User: What is the target, and where does the binder sit on it? These are the starting sequences.

Target: MMTKHQIATECLVLGPDQSATPVSVSPSLYQDLDLRFNDFKQHNLVALHHFDSDWQRWEIHPHGEEMVMLLEGEITVVLETPFGEQCQKLSSAGDYVVIPRNTWHTARTNTLAKVLFITPGEGTQHRAGE

Binder: MSAFEKAKIALKNIKYAKAGSQPKFLVEFAEEYLEEYGEEFSDDEKEKVEEFLDFLEEKNYNFDDEEFDKKFDEIFNR

Predicted structure:
């Protein structure tokens, strides 16, 4: 039996067995994800986030590639590379990028942006910005 | 689970949230618990939650995982 879900209130976990499991957003979400899904090994999280300003931190996903898809507004994705910052502006609904594994990234915007992520969450780390 | 432990868990989850706009909902959850269930917190528990909230504001969420973990542990495991 198929039921309707809303990405703003339920994220979707994609498992290594090709499963797709809706999970309600809650104050304990990330602890629950690690407990339920084997420390998120070989899992991806499909989640919607809103941003209206530059990220305060950089993020890295050591064990997989991340999709970042714009649904509304605009946002610039920034990668740290050996050759400096690489930037890609997403400005039309449906624009997306794939962030390579083990690559520090951040994002910049000055307007409301709605962004869909598919994140390989195992081992995710954060670094202070400037 | 006590109101203090629920507030503490919400604050710990900030570490894992998307790096962008900090998870305002997690901070608001902890603040609302202090206000609504304040009688269930000891004075020490209130001080710990408030001190960690002050750290987040002071840093404007601009910290790495090690700094977060160190501060969280210093406050909640003393």
């Amino acid at each position: 039996m198929m039921t309707k879900h809303q990405i703003a209130t339920e994220c979707l976990v994609l498992g290594p067995d090709q499963s797709a499991t809706p999970v309600s957003v809650s104050p304990s979400l990330y602890q629950d994800l690690d407990l339920r899904f084997n420390d998120f090994k070989q899992h991806n999280l499909v989640a919607l986030h809103h941003f209206d300003s530059d990220w305060q931190r950089w993020e890295i996903h050591p064990h997989g590639e991340e999709m970042v898809m714009l649904l509304e507004g605009e946002i610039t994705v920034v990668l740290e590379t050996p050759f400096g910052e690489q930037c890609q502006k997403l400005s039309s609904a449906g624009d997306y990028v794939v962030i390579p594994r083990n690559t520090w990234h951040t994002a910049r915007t000055n307007t409301l942006a709605k962004v869909l992520f598919i994140t390989p969450g195992e081992g995710t780390q954060h670094r202070a910005g400037e | 689970m006590s109101a203090f432990e629920k507030a503490k868990i919400a604050l710990k989850n900030i570490k894992y949230a998307k790096a962008g706009s900090q998870p305002k909902f997690l901070v608001e959850f902890a603040e609302e618990y202090l206000e609504e269930y304040g009688e269930e917190f000891s004075d020490d528990e209130k001080e710990k939650v408030e001190e960690f909230l002050d750290f987040l504001e002071e840093k404007n969420y601009n910290f790495d995982d090690e700094e977060f973990d160190k501060k969280f542990d210093e406050i909640f495991n003393r």

Expert: The target is a cupin domain-containing protein from Zhongshania. The site takes in its stretch from V25 to Q31, a region where aromatic residues accompany the acidic E59 and E66, and its tail from Q125 to G129. The 78-residue minibinder meets these with helices and loops. All structures and binding changes described here are computed predictions, not measurements.

User: Is Q22W+D64P something I'd regret ordering, binding-wise?

Expert: Probably; predicted binding gets worse, so the starting design remains the baseline. Binder Q22 grazes target Q56, whereas tryptophan finds no lasting partner. In a binder loop, D64 rests against target R127, but proline only skims H126 to A128. Losing a negative charge beside arginine may contribute, as may stiffening the loop.

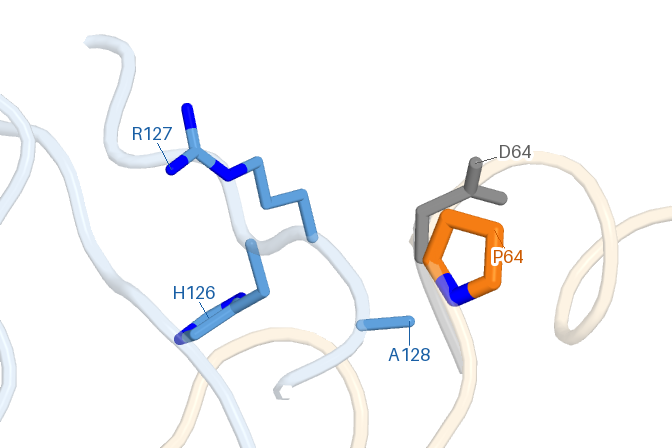
D64P beside target H126, R127 and A128, with the old side chain gray, the new one orange and target residues blue. These views use one predicted model apiece and draw its polar contacts as dashes; the text counts only contacts that most of the models share.

User: True or false: I9L+D64V would cost the binder some of its binding.

Expert: True, the design is predicted to lose binding. In binder helix 1, leucine meets target S28 just as isoleucine does. Valine at 64 gives up target R127, and hydrogen bonds from binder K15 and K18 to target H126 and T119 disappear. New contacts elsewhere apparently do not compensate.

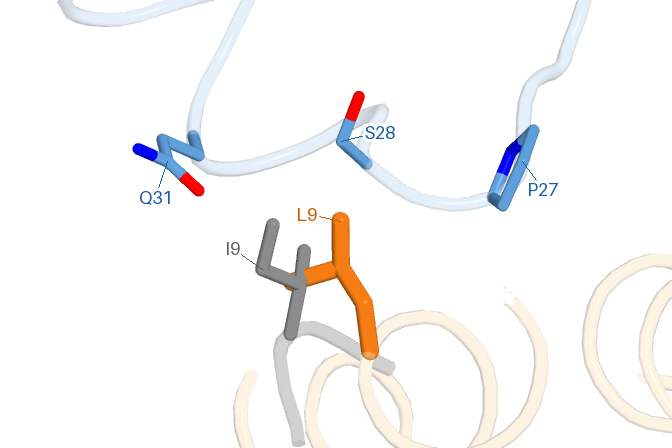
I9L with target P27, S28 and Q31.

User: Does F29Y+D64E favour binding or disfavour it?

Expert: It disfavours it in the prediction. Binder position 29, in helix 2, lies against target P27 with either ring. Glutamate at 64 keeps the charge and the contact with target R127 while adding A128. These contacts do not explain the decline.

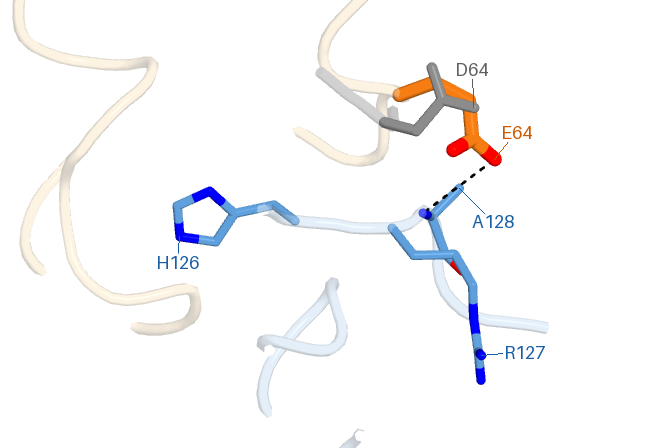
D64E near target H126, R127 and A128.

User: Does Q22F+Y33L improve complementarity at the interface?

Expert: Yes, modelled binding improves, and this design becomes the baseline. Both mutations lie in helix 2. Where glutamine only brushes target Q56, phenylalanine nestles against target V25, L29 and Y30, a hydrophobic patch suited to a nonpolar ring. Binder S21 also gains a backbone hydrogen bond with target H50. Position 33 has no consistent contact before or after, so F22 is the likelier contributor, though the pairing leaves that unproven.

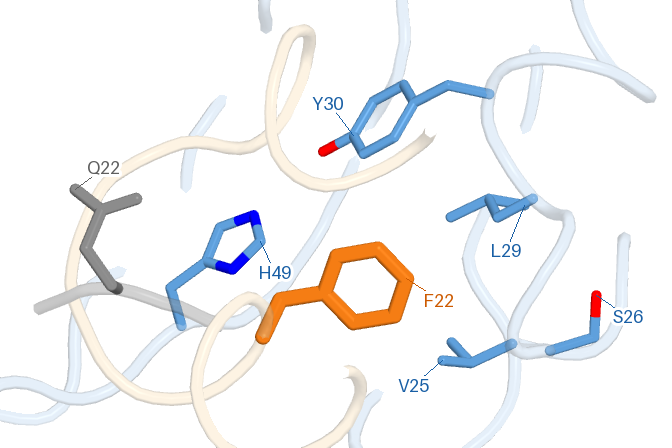
Q22F with target V25, L29 and Y30, the old binder overlaid on the new pose.

User: Following N60L+F63T, how does the binder compare with the baseline?

Expert: It is predicted to bind far worse. Binder loop position 60 is marginal to the interface with either residue. F63, however, lies against target R57, which threonine hardly reaches, and the binder shifts. A flat ring offers arginine a broad surface that a small side chain probably cannot replace.

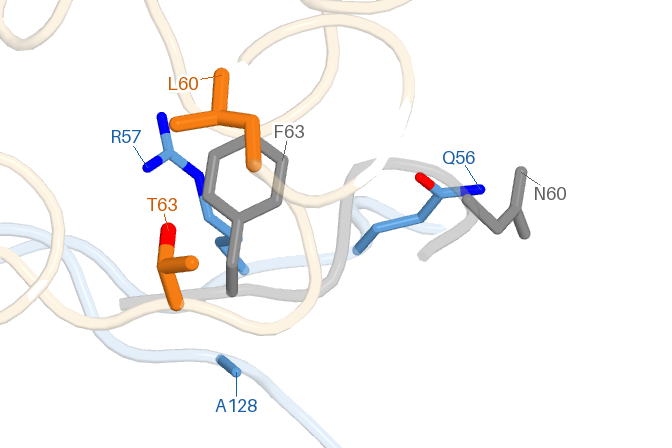
N60L+F63T with target Q56, R57 and A128.

User: True or false: F63Q+D65Y strengthens binding.

Expert: False; computed binding gets weaker. Glutamine at 63 largely lets go of target R57. D65, in binder helix 4, hydrogen-bonds to both the backbone and side chain of target H126, whereas tyrosine keeps only the contact with Q125. The binder moves, plausibly because two neighbouring supports weaken together.

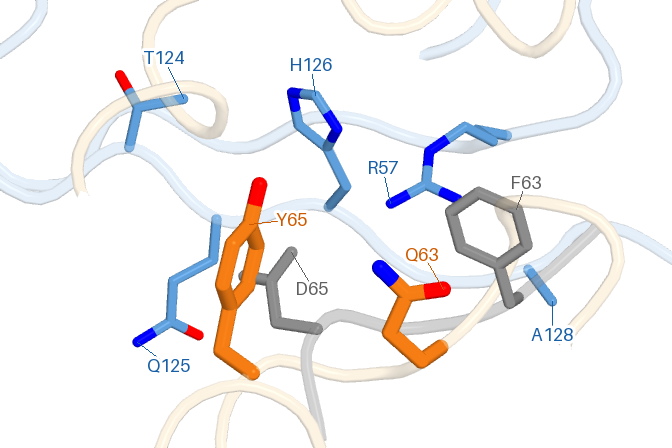
F63Q+D65Y with target R57, Q125 and H126.

User: Would I regret ordering F29Q+Y61S, as far as binding goes?

Expert: Probably; expected binding falls sharply. Binder F29 covers target P27, a favourable pairing of aromatic ring and proline, and glutamine scarcely touches it. Loop position 61 still meets target Q56 as serine, but the backbone bond from binder S21 to target H50 goes. Either lost ring could matter.

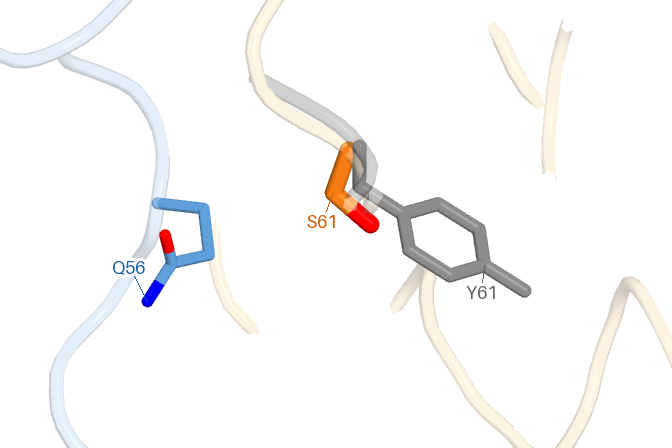
Y61S beside target Q56.

User: True or false: K18L+L26W would cost the binder some binding.

Expert: True, and the predicted loss is large. Binder loop residue K18 lies along target H49 and F117 and forms salt bridges with E59 and E66. Leucine finds aromatic neighbours but cannot pair with those acids, a likely penalty. In helix 2, tryptophan at 26 spreads from target P27 onto V25 and S26, while binder N13 loses its bonds to target L29 and Y30.

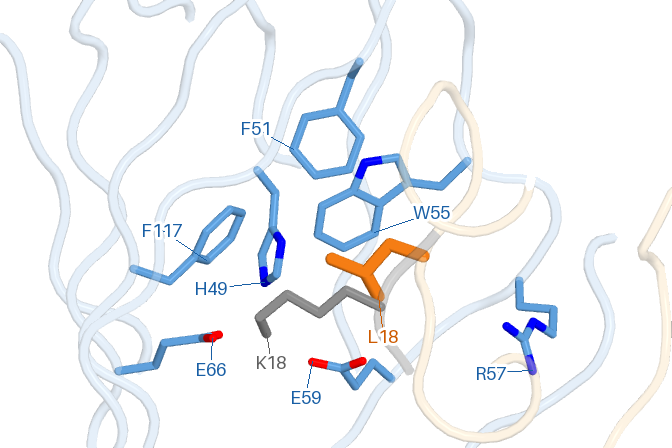
K18L among target H49, F51, W55, E59, E66 and F117.

User: Is binding favoured or disfavoured by N60S+Y61H?

Expert: Strongly disfavoured, according to the model. Serine at 60 loses a faint contact with target Q56, while histidine at 61 still leans on that residue. The binder repositions, and its I9 and N13 leave target S28. The local changes seem too small to explain this; an altered loop shape is one possibility.

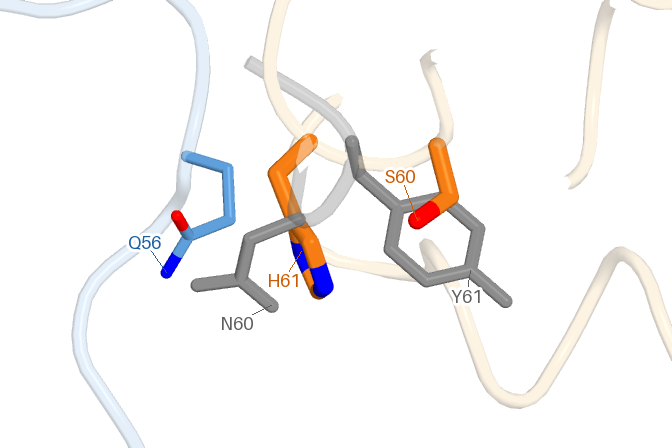
N60S+Y61H beside target Q56.

User: Does I9A+N13Q make the interface more complementary?

Expert: No, predicted binding worsens. In helix 1, alanine loses the contact isoleucine makes with target S28. Binder N13 hydrogen-bonds to the backbone of target L29, Y30 and Q31, and the longer glutamine misses L29. Side-chain reach may matter at both positions.

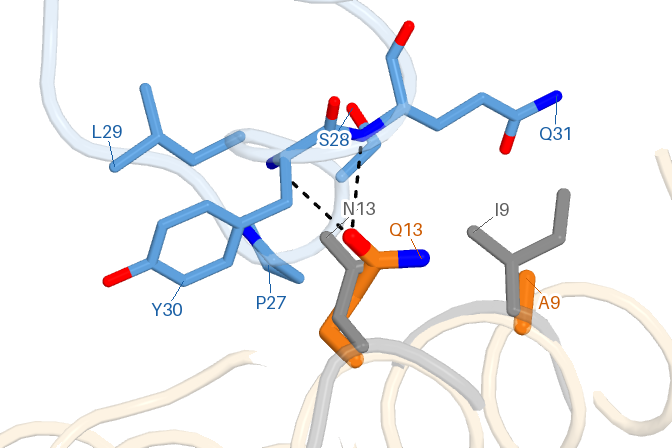
I9A+N13Q along target P27 to Q31.

User: After F22Q+N62L, how does binding compare with the baseline?

Expert: It is computed to be much worse. Returning position 22 to glutamine vacates the patch of target V25, L29 and Y30. In the binder loop, leucine at 62 exchanges a hydrogen bond to the backbone of target G129 for contact with Q56. This fits a useful role for F22, although either mutation could be responsible.

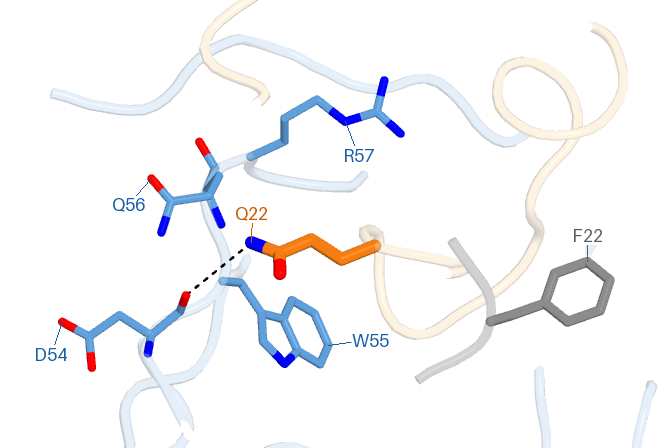
F22Q with target D54 to R57, the old binder overlaid on the new pose.

User: True or false: F63N+D64E strengthens binding to the target.

Expert: False; predicted binding is far weaker. In the baseline, binder F63 and D64 sit against target R57 and R127. This design cannot be placed reliably on the target, so its contacts are unknown. The result does match the other designs that remove the ring at 63.

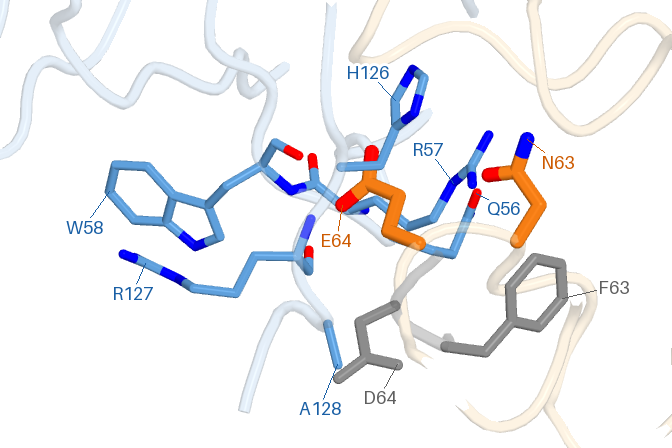
F63N+D64E near target R57 and R127, with the variant overlaid on the earlier design's pose.

User: Binding-wise, is I9V+K24M an order I'd regret?

Expert: Probably; modelled binding drops steeply. Binder I9 touches target S28, and K24, in helix 2, only grazes target D52. The mutations shorten one side chain and remove a charge from the other, but no dependable arrangement of the complex emerges, so contacts cannot explain the loss.

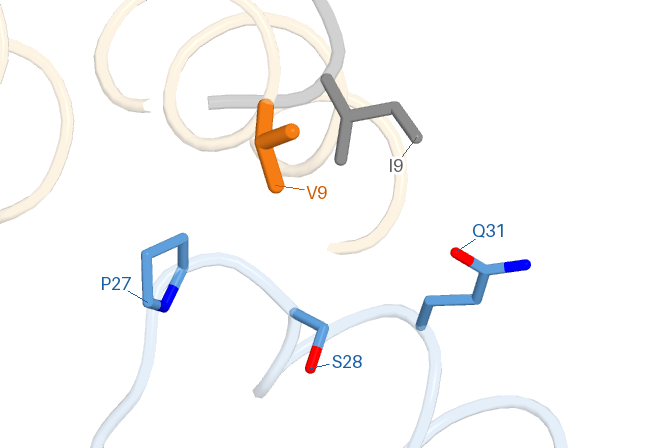
I9V with target P27, S28 and Q31.

User: True or false: A19M+G20E would sacrifice some binding.

Expert: True, binding is predicted to decline. Binder loop residue A19 fits against target W55, while methionine only skims F51 and Q56. Glutamate at 20 makes fuller contact with target F51 than glycine does. Perhaps this loop accommodates bulk poorly, or needs glycine's flexibility.

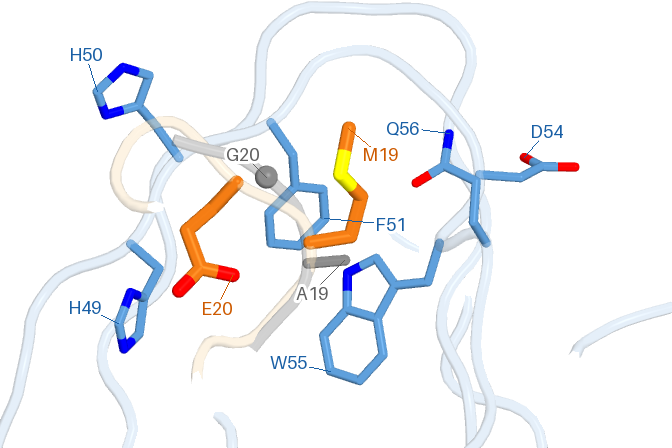
A19M+G20E with target H50, F51, W55 and Q56.

User: Does A19S+F63Y favour binding or disfavour it?

Expert: It favours it in the prediction, and both mutations join the baseline. Serine at 19 keeps alanine's contact with target W55 and adds hydrogen bonds to the backbone and side chain of Q56. Tyrosine at 63 preserves a ring against target R57. Serine's added bonds, at little extra bulk, are a plausible cause, but neither mutation is tested alone.

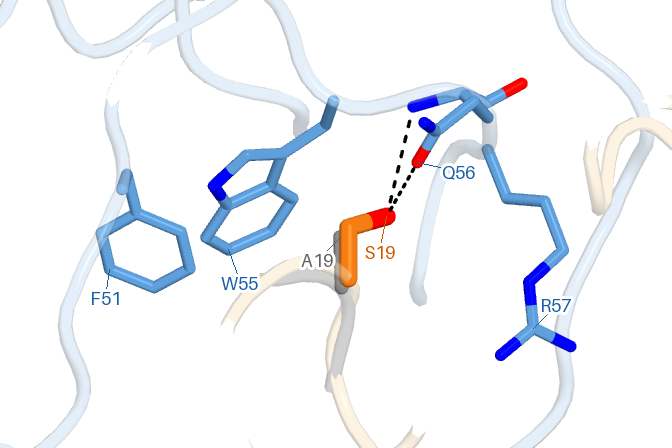
A19S with target F51, W55, Q56 and R57.

User: Does N13E+D64M improve the fit with the target?

Expert: No, computed binding worsens greatly. Glutamate at 13 is modelled with asparagine's backbone partners, target L29, Y30 and Q31, plus extra contacts, yet burying a charge there may be costly. Methionine at 64 loses target R127, and binder D65 loses its backbone-to-backbone bond with target H126. More contacts at one position need not mean a better interface.

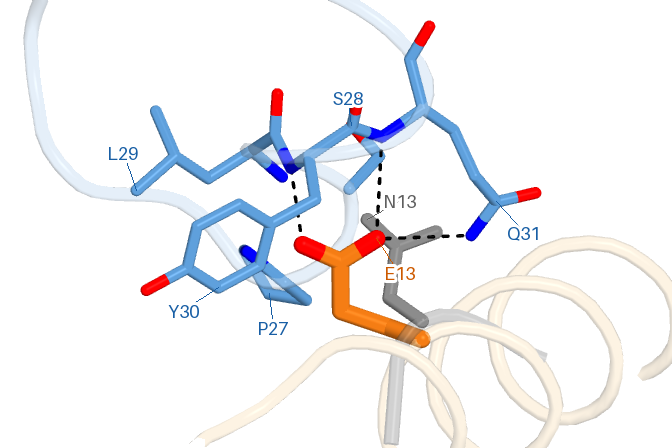
N13E along target P27 to Q31.

User: With F22Y+N60L, how does the binder stand against the baseline?

Expert: It is expected to bind far worse. Unlike phenylalanine, tyrosine at 22 makes no lasting contact with target V25, L29 or Y30, and the binder shifts. Its hydroxyl may suit that patch poorly. Position 60 just brushes target Q56 either way, but N60L also appears in another much weaker, shifted design, so it may share the blame.

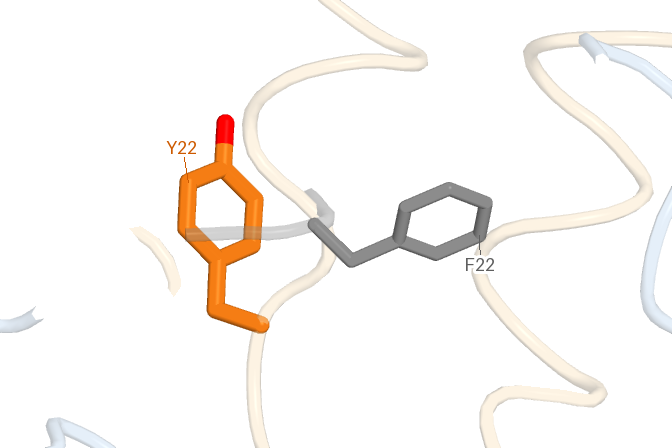
F22Y with the old binder overlaid on the new pose and no target residue near enough to draw.

User: True or false: A10V+D64Q makes binding stronger.

Expert: False; predicted binding is much weaker. In helix 1, valine meets target P27 more fully than alanine, and glutamine at 64 stays against target R127. Elsewhere, binder S19 loses a hydrogen bond to target Q56, binder Y61 leaves that residue, and binder F22 leaves target L29. Those indirect losses or the missing charge may contribute.

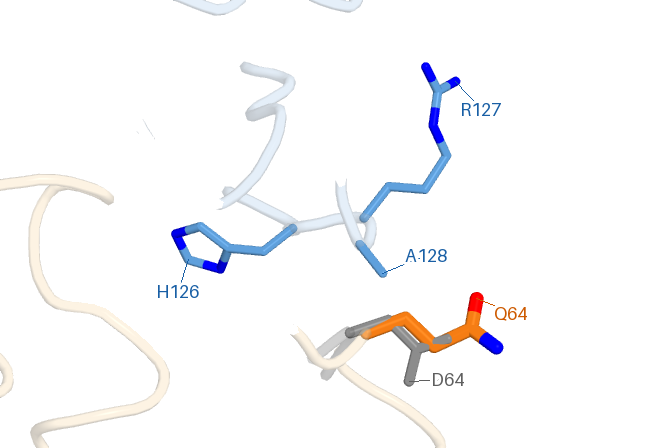
D64Q near target H126, R127 and A128.

User: Which design comes out best overall?

Expert: The one carrying A19S+Q22F+Y33L+F63Y. It is predicted to bind far better than the start, with a confidently modelled interface.

Final sequence: MSAFEKAKIALKNIKYAKSGSFPKFLVEFAEELLEEYGEEFSDDEKEKVEEFLDFLEEKNYNYDDEEFDKKFDEIFNR

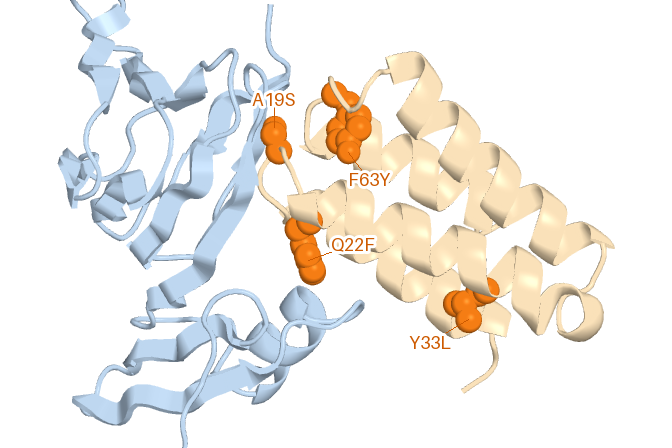
The whole final complex, with the target pale blue, the binder pale orange and side chains that differ from the start as orange spheres.

User: What does this target want from a binder?

Expert: The predictions favour nonpolar side chains on binder helix 2: F22 against target V25, L29 and Y30, and F25, L26 and F29 around target P27. They also favour an aromatic ring at binder 63 against target R57.

The favoured polar contacts are a positive lysine at binder 18 for target E59 and E66, a small hydrogen-bonding serine at 19 for target Q56, and asparagine at 13 for the target backbone from L29 to Q31. Along the target's tail, binder N62, D64 and D65 meet G129, R127 and H126 respectively.

The predictions argue against polar replacements at binder 22, bulk at 19 and 20, and losing the charge at 18 or the ring at 63. Every design that replaces binder I9, N60, Y61 or D64 also fares worse, even with similar chemistry. Because the mutations come in pairs, each preference for a single position remains an inference.